A histidine sits in a loop of the target, a DUF4325 domain-containing protein from Methanospirillum, at a site whose helices mix charged and hydrophobic side chains. The binder is an antibody Fv. Every structure and binding outcome here comes from computation, not experiment.

Target: MNIKVITLTGEHCISVDDGQKIFDLVHPLLEKGEDVTLDFTDIHICASPFFNTAIGQLLRDIPIEQLQGHLKFVNLSPYGNQVAKKVISNAKEYYTNPNLQKAIDDTLLGIAESA

Starting design: VH: EVQLQQSGPELVQPGASVKISCKTSGYDKLFFNIHWVKQSHGKSLEWIGGIDDLFDETSYKQSFKDKATLTVDKSSSTAYMELNSLTSEDSAVYYCATGRGNYWGQGTLVTVSA VL: DILLTQSPAILSVSPGERVSFSCRASQSVSKFFHWFQQRINGSPRLLIEYVSKSLSGIPSRFSGSGSGTDFTLTINSVESEDIADYYCQQNRKLRWTFGSGTKLEIK

Structure prediction before any mutation:
């Protein structure tokens, strides 16, 4: 499936809300093992909050073996590529480190239960 | 359409090195990933190693760690495998492939002759 | 590394017969398990991905099944064009293993 990002976000990919729009559309497709291409034509600015929410969040429950070759970006600027790669690298480290993931999850669960 | 075009056949002497190229087309530079596979004549497929730029993974089968070196040149969308210190046991067809093996090159025959 | 044990080494069948290829993993590969066909003088071709999902253009007579460590490729009614070598493959953690292959022959 080929998705023109600008149709969901406008010219700027900077907010968590815009990232969530992309995530909500692509997550069910990638979970089924379908191919997704994100087309960044006419996108002027991309920032890490957008990529963390849209893409980094995928690594929470979609294994890297299932993402390899199924998710593609086209027409993303060189700076956008750098931001995306850093976000994905950080998310990969977080989700492949069970001690770190468990510690953070236990803390968040403790906060929710005490509220 | 993703296409993988490998360099042509190589006839080399024992002890030499060879560098095989795998040029990709229709492939995203950020999601660049290439695996290499050996197939000796009449034998099964044997994974050598792989490079994935997005997930920052470069890995080798243990038996190939001192034999093969994998590199990429993103500007030309070309992956390379260098085989060193060649012996007759390295005579084989070598394939490049992407992802989970959804696209394959045509293979490169390497013949090591005394 | 995860070993894949493929059996039998050779299947010899008549056209129209149902045939099954077996592959066993030394540990769970989850759904990261795939089947390939290789005809003589050809590159490997992905037939079935993620255990049971057929690629576009693959004839409906091919199907995959299994889970965890035991996997099966089935051809419901063998045709002469199906003469090939068949390989199972796993790609957990982006590291590949192939089975030793099963050669399909016509009697």
């Amino acid at each position: 499936m080929n998705i023109k990002v600008i149709t969901l976000t406008g010219e700027h990919c900077i907010s968590v809300d815009d990232g969530q729009k992309i995530f909500d559309l692509v997550h069910p497709l990638l979970e089924k093992g379908e191919d997704v291409t994100l087309d960044f034509t006419d996108i002027h600015i991309c920032a890490s909050p957008f990529f963390n929410t849209a893409i980094g969040q995928l690594l929470r429950d979609i294994p890297i073996e299932q993402l390899q070759g199924h998710l593609k970006f086209v027409n993303l600027s060189p700076y956008g590529n750098q931001v995306a790669k850093k976000v994905i690298s950080n998310a990969k480290e977080y989700y492949t480190n069970p001690n770190l993931q468990k510690a953070i999850d236990d803390t968040l669960l403790g906060i929710a239960e005490s509220a | 359409e993703v296409q993988l075009q490998q360099s042509g056949p190589e006839l080399v002497q024992p002890g030499a090195s060879v560098k095989i190229s795998c040029k990709t087309s229709g492939y995203d530079k950020l999601f660049f990933n290439i695996h290499w596979v050996k197939q000796s004549h009449g034998k099964s497929l044997e994974w050598i190693g792989g490079i994935d730029d997005l997930f920052d993974e470069t890995s080798y089968k243990q038996s190939f760690k001192d034999k093969a070196t994998l590199t990429v040149d993103k500007s030309s969308s070309t992956a390379y495998m260098e085989l060193n210190s060649l012996t007759s046991e390295d005579s084989a067809v070598y394939y490049c492939a992407t992802g989970r093996g959804n696209y394959w090159g045509q293979g490169t025959l390497v013949t090591v002759s005394a | 590394d995860i070993l894949l044990t493929q059996s039998p080494a050779i299947l010899s069948v008549s056209p129209g017969e149902r045939v099954s290829f077996s592959c066993r993993a030394s540990q769970s590969v989850s759904k990261f398990f795939h089947w390939f066909q290789q005809r003589i003088n050809g590159s490997p071709r992905l037939l079935i991905e993620y255990v049971s999902k057929s690629l576009s253009g693959i004839p409906s007579r091919f199907s995959g099944s299994g889970s965890g460590t035991d996997f099966t490729l089935t051809i419901n009614s063998v045709e002469s064009e199906d003469i090939a070598d068949y390989y199972c493959q796993q790609n957990r953690k982006l590291r590949w293993t192939f089975g030793s292959g099963t050669k399909l022959e016509i009697k």

Numbering is sequential along each chain. Binder residues are marked heavy or light; all others, like that histidine, H70, are the target's.

## Light Y50L

Light Y50, in CDR-L2, lies against H70 and hydrogen-bonds to it. Which way does leucine shift affinity?

Upward, by prediction, making this the best design so far. Light L50 only grazes G33, Q66 and H70, while light E49 takes up bonding to H70. That exchange may outweigh lost contacts with F73, Q68 and G33.

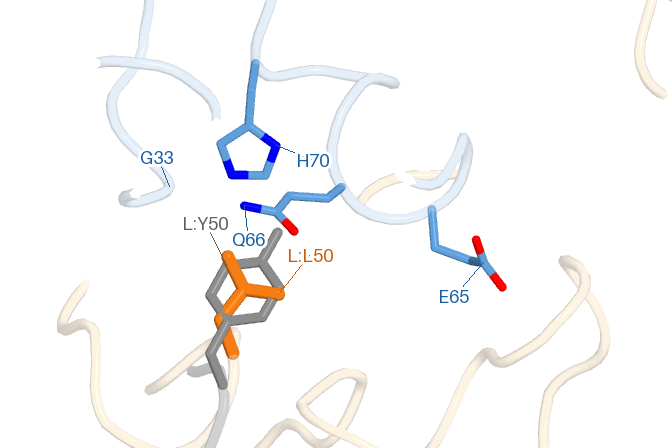
Light Y50L near G33, Q66 and H70, with the old side chain gray, the new orange and target residues blue. In every panel, a dashed line is a polar contact in that particular model; only those that persist from model to model count as bonds in the text.

## Light K31L

Light K31, in CDR-L1, hydrogen-bonds to Q66. What verdict would you give leucine?

Unfavorable: predicted binding falls sharply, so lysine stays. Leucine finds no steady contact, and losing the polar tip probably costs more than heavy D28 recovers by bonding to the F73 backbone.

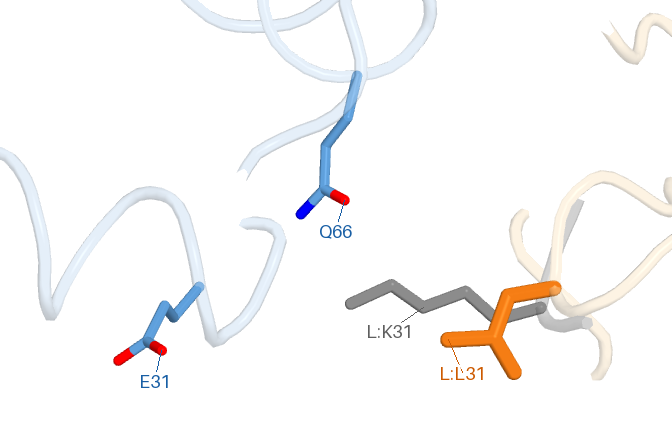
Light K31L near E31 and Q66.

## Light F32L

Light F32 rests on P63 and E65. Is leucine a help, a hindrance or neither?

A predicted help, and it is carried forward. Leucine keeps both contacts, and light K31 gains a hydrogen bond to the E31 backbone. The smaller side chain may let the loop settle better.

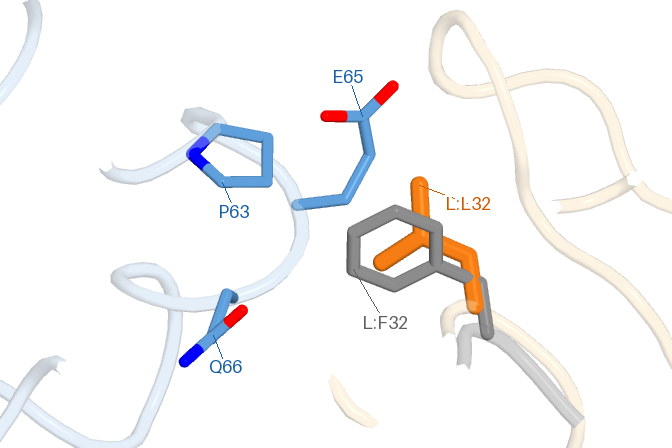
Light F32L beside P63, E65 and Q66.

## Light R92L

Light R92, in CDR-L3, just brushes E65. What is the net effect of leucine?

Essentially none is predicted, and arginine stays. Leucine brushes E65 too, suggesting that the charge contributes little.

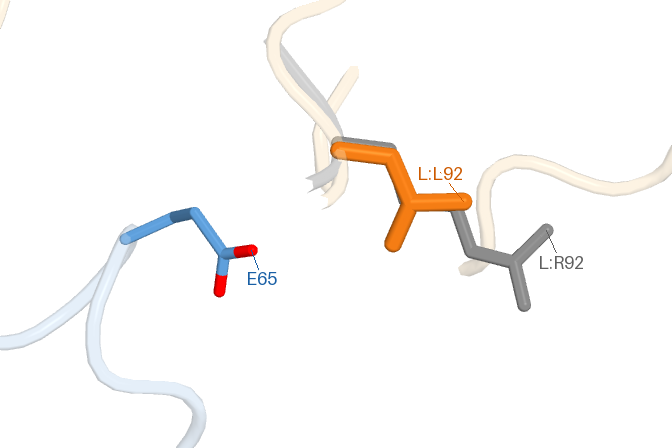
Light R92L beside E65.

## Heavy F55H and light L32Y

Heavy F55, in CDR-H2, covers I64, I88, S89 and K92; light L32 meets P63 and E65. Which way does affinity move?

Steeply downward in the model, and neither replacement is kept. Histidine hydrogen-bonds to S89 but leaves the other partners, while tyrosine trades E65 for Q66. Light K93 loses its backbone bond to E65. New polar contacts elsewhere apparently cannot compensate, though either replacement could be responsible.

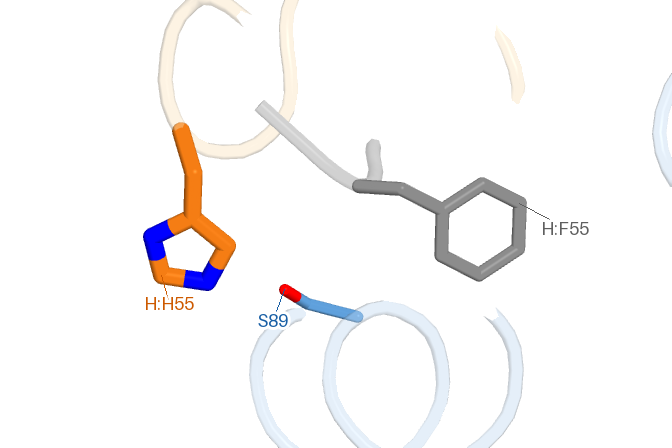
Heavy F55H beside S89, with the old binder laid onto the new pose.

## Heavy F55L and light L94S

Heavy F55 spans I64, I88, S89 and K92, and light L94, in CDR-L3, touches I64 and E65. What is your verdict on this pair?

Favorable: predicted binding rises, giving a new best design so far. Heavy L55 holds I64, S89 and K92, while light S94 hydrogen-bonds to E65 through both backbone and side chain. A hydroxyl plausibly suits that carboxylate, but the credit cannot be divided.

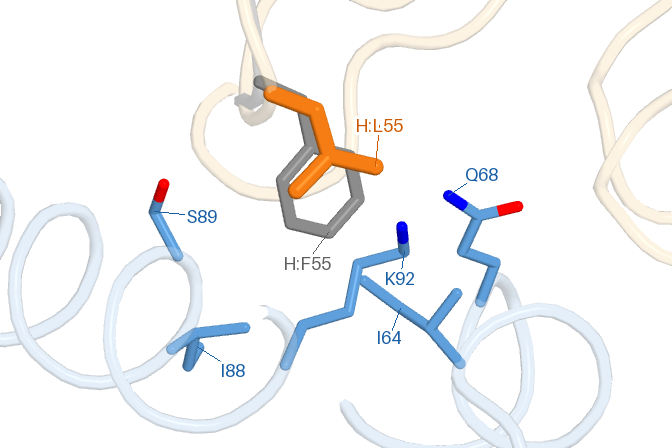
Heavy F55L among I64, I88, S89 and K92.

## Heavy D53N

Heavy D53, in CDR-H2, holds K85 through a salt bridge and a backbone hydrogen bond. Does asparagine help or hinder?

Neither, really, by prediction, so aspartate stays. The backbone bond survives, and heavy D56 now forms a salt bridge with K85, probably making up for the missing charge.

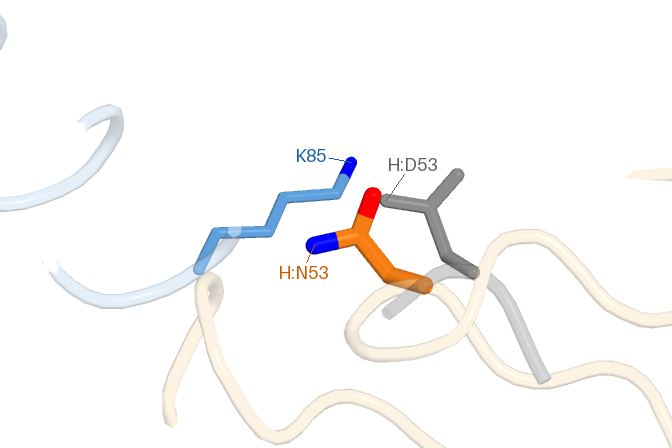
Heavy D53N beside K85.

## Heavy D53K

What is the net effect when that same aspartate, paired with K85, becomes lysine?

A large predicted loss, and the variant is dropped. It cannot be placed reliably on the target. Repulsion is a plausible cause, since K85 already has the positive heavy K74 nearby.

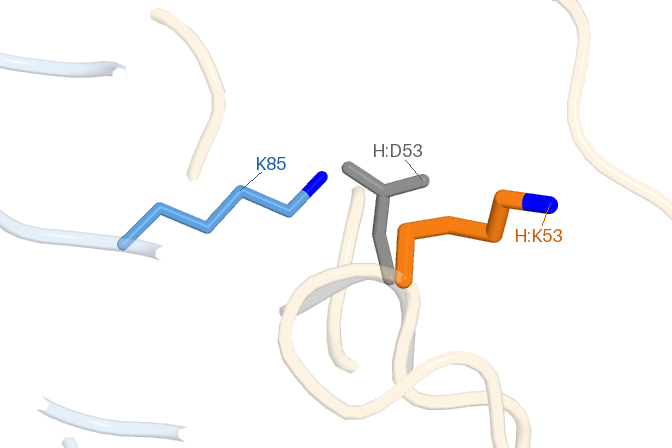
Heavy D53K near K85, with the variant laid onto the earlier design's pose.

## Heavy D52Y and light L32I

Heavy D52 scarcely reaches Q68, and light L32 sits against P63 and E65. Where does affinity go with these replacements?

Far down, the model predicts, so both are discarded. Tyrosine packs against Q68, and isoleucine swaps E65 for Q66. Heavy D53 loses its backbone bond to K85 and heavy L55 leaves I64, perhaps because CDR-H2 shifts, though neither replacement is tested alone.

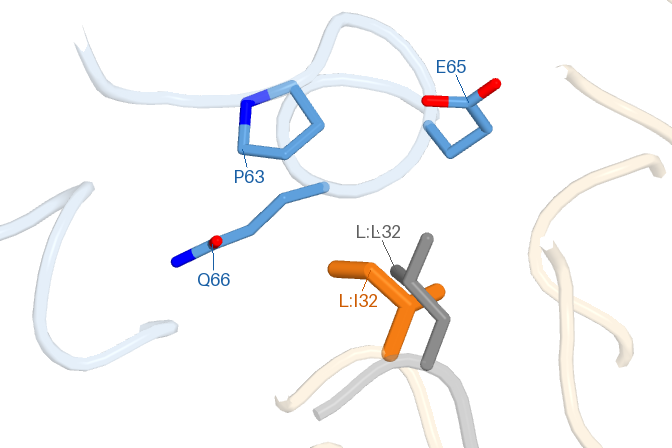
Light L32I beside P63, E65 and Q66.

## Heavy L30Q and heavy E57M

Heavy L30, in CDR-H1, nestles among F73, A84, K85 and I88, while heavy E57 skims K92. How would you judge this pair?

Strongly unfavorable for predicted binding, and neither is kept. No dependable pose emerges. Polar glutamine may suit that largely hydrophobic patch poorly, but methionine could share the blame.

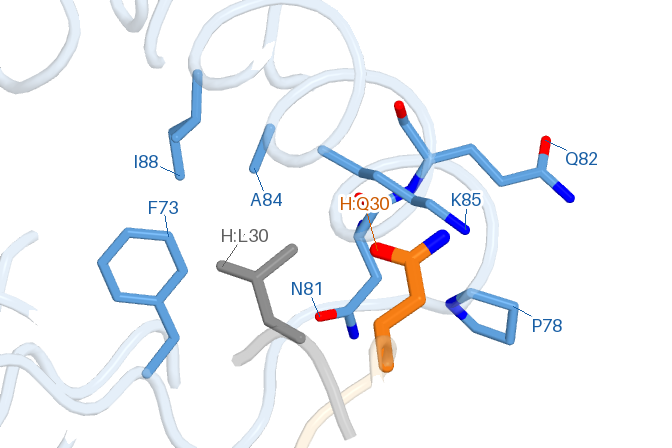
Heavy L30Q near F73, A84, K85 and I88, with the variant laid onto the earlier design's pose.

## Light L50Y

Light L50 now rests on Q66. Is restoring tyrosine a help, a hindrance or neither?

A major predicted hindrance, so leucine stays. Tyrosine touches Q66 and H70, but heavy F31 and heavy L55 leave I64, and heavy N33 loses its hydrogen bond to Q68. The ring may nudge the heavy chain out of position.

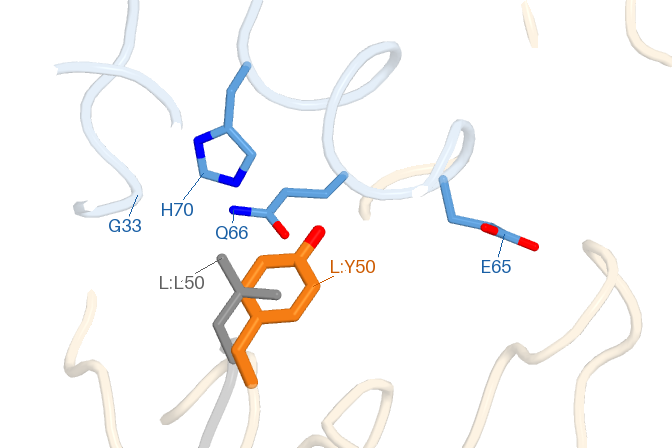
Light L50Y near G33, Q66 and H70.

## Light L50V

What is the net effect of replacing that leucine against Q66 with valine?

A loss in predicted binding, and leucine again stays. Valine still touches Q66, so the contacts do not explain the result.

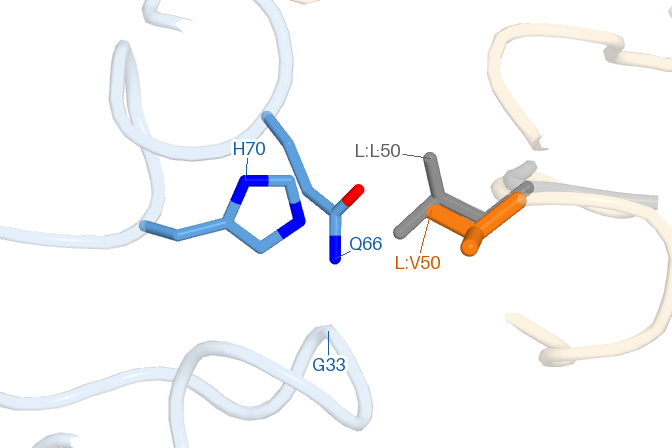
Light L50V near G33, Q66 and H70.

## Heavy R100K and light R92K

Heavy R100, in CDR-H3, forms a salt bridge with D35 and lies against G69 and H70, hydrogen-bonding to both. Light R92 grazes E65. Which way do lysines shift affinity?

Downward, by prediction, and both arginines stay. Heavy K100 keeps the packing and the H70 bond but loses the D35 bridge and the G69 backbone bond; light K92 still grazes E65. Contacts with I64 and Q68 also change. Arginine's broader bonding reach at heavy 100 probably matters, though this pair cannot establish that.

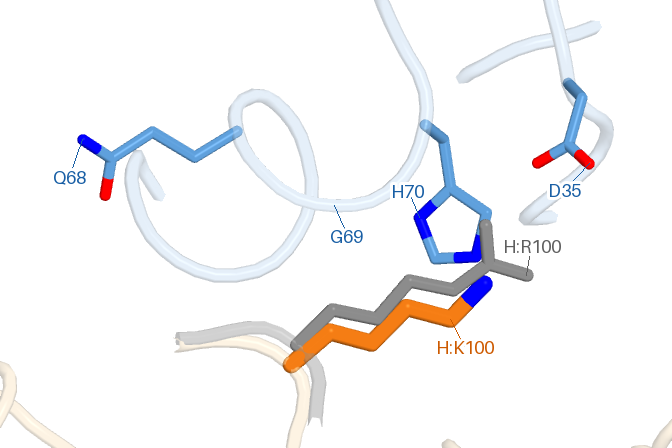
Heavy R100K near D35, G69 and H70.

## Light L32F and light K93N

Light L32 contacts P63 and E65, and the light K93 backbone hydrogen-bonds to E65. What verdict does this variant earn?

Unfavorable: computed binding drops steeply, and it is set aside. Asparagine preserves the backbone bond, but phenylalanine touches only P63, and packing against I64, S89 and Q66 is lost elsewhere. The ring's earlier showing makes it a suspect, without clearing asparagine.

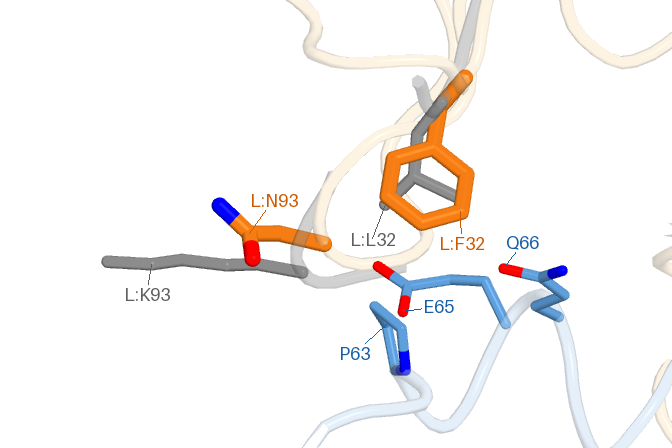
Light L32F and light K93N near P63, E65 and Q66.

## Heavy R100V

Heavy R100 engages D35, G69 and H70. Would valine help, hinder or do neither?

It greatly hinders predicted binding and is not kept. Valine merely brushes E65 and Q66. It seems too short and nonpolar for this role, even though heavy N102 picks up the G69 backbone and heavy D28 reaches K72 and F73.

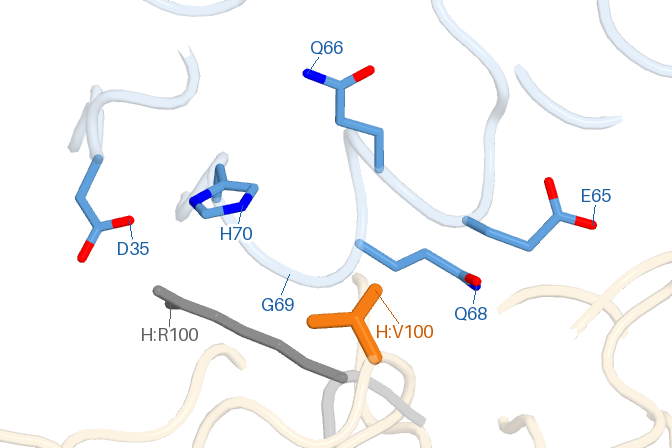
Heavy R100V with D35, E65, Q66, G69 and H70.

## Heavy D52E and light L32A

Heavy D52 lightly touches Q68, and light L32 leans on P63 and E65. What is this pair's net effect?

A large predicted loss, so neither is adopted. Alanine may leave a gap, or glutamate may crowd its loop, but without a trustworthy pose the cause stays open.

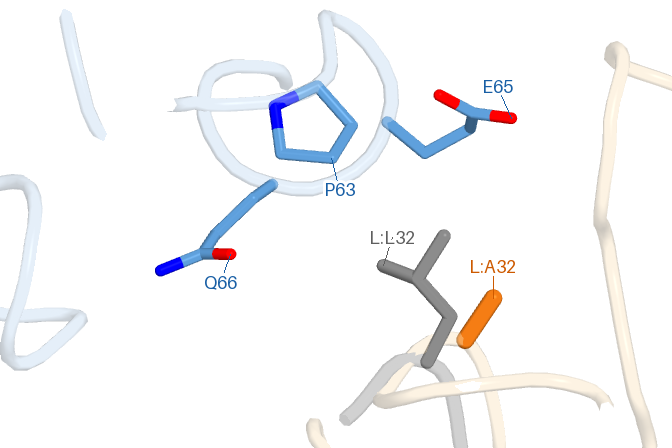
Light L32A near P63, E65 and Q66.

## What the predictions favor

The best design overall carries light Y50L, light F32L, light L94S and heavy F55L, and is predicted to bind far better than the start, with a confidently modelled interface.

Final design: VH: EVQLQQSGPELVQPGASVKISCKTSGYDKLFFNIHWVKQSHGKSLEWIGGIDDLLDETSYKQSFKDKATLTVDKSSSTAYMELNSLTSEDSAVYYCATGRGNYWGQGTLVTVSA VL: DILLTQSPAILSVSPGERVSFSCRASQSVSKLFHWFQQRINGSPRLLIELVSKSLSGIPSRFSGSGSGTDFTLTINSVESEDIADYYCQQNRKSRWTFGSGTKLEIK

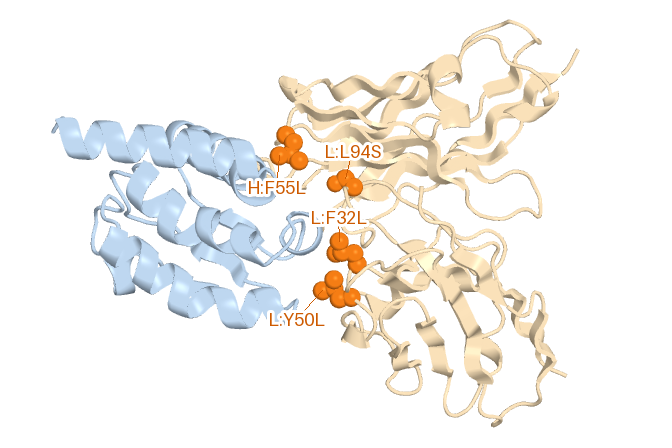
The final complex, with the target pale blue, the binder pale orange and side chains changed from the start as orange spheres.

The predictions favor hydrophobic side chains at heavy 30, 31, 54 and 55, covering the surface around I64, L71, F73 and I88. They prefer leucine to phenylalanine at light 32, against P63 and E65, and to both tyrosine and valine at light 50, against Q66.

Around this packing they favor polar partners: arginine at heavy 100 for D35, G69 and H70, lysine at light 31, and aspartate or asparagine at heavy 53 for K85. Heavy N33 bonds to Q68, light E49 to H70 and light S94 to E65, although the serine's predicted benefit is seen only together with heavy F55L.

They argue against lysine at heavy 53 and against nonpolar replacements at heavy 100 or light 31. Polar residues at heavy 30 or 55 and larger ones at heavy 52 also look risky, though that evidence comes only from paired replacements.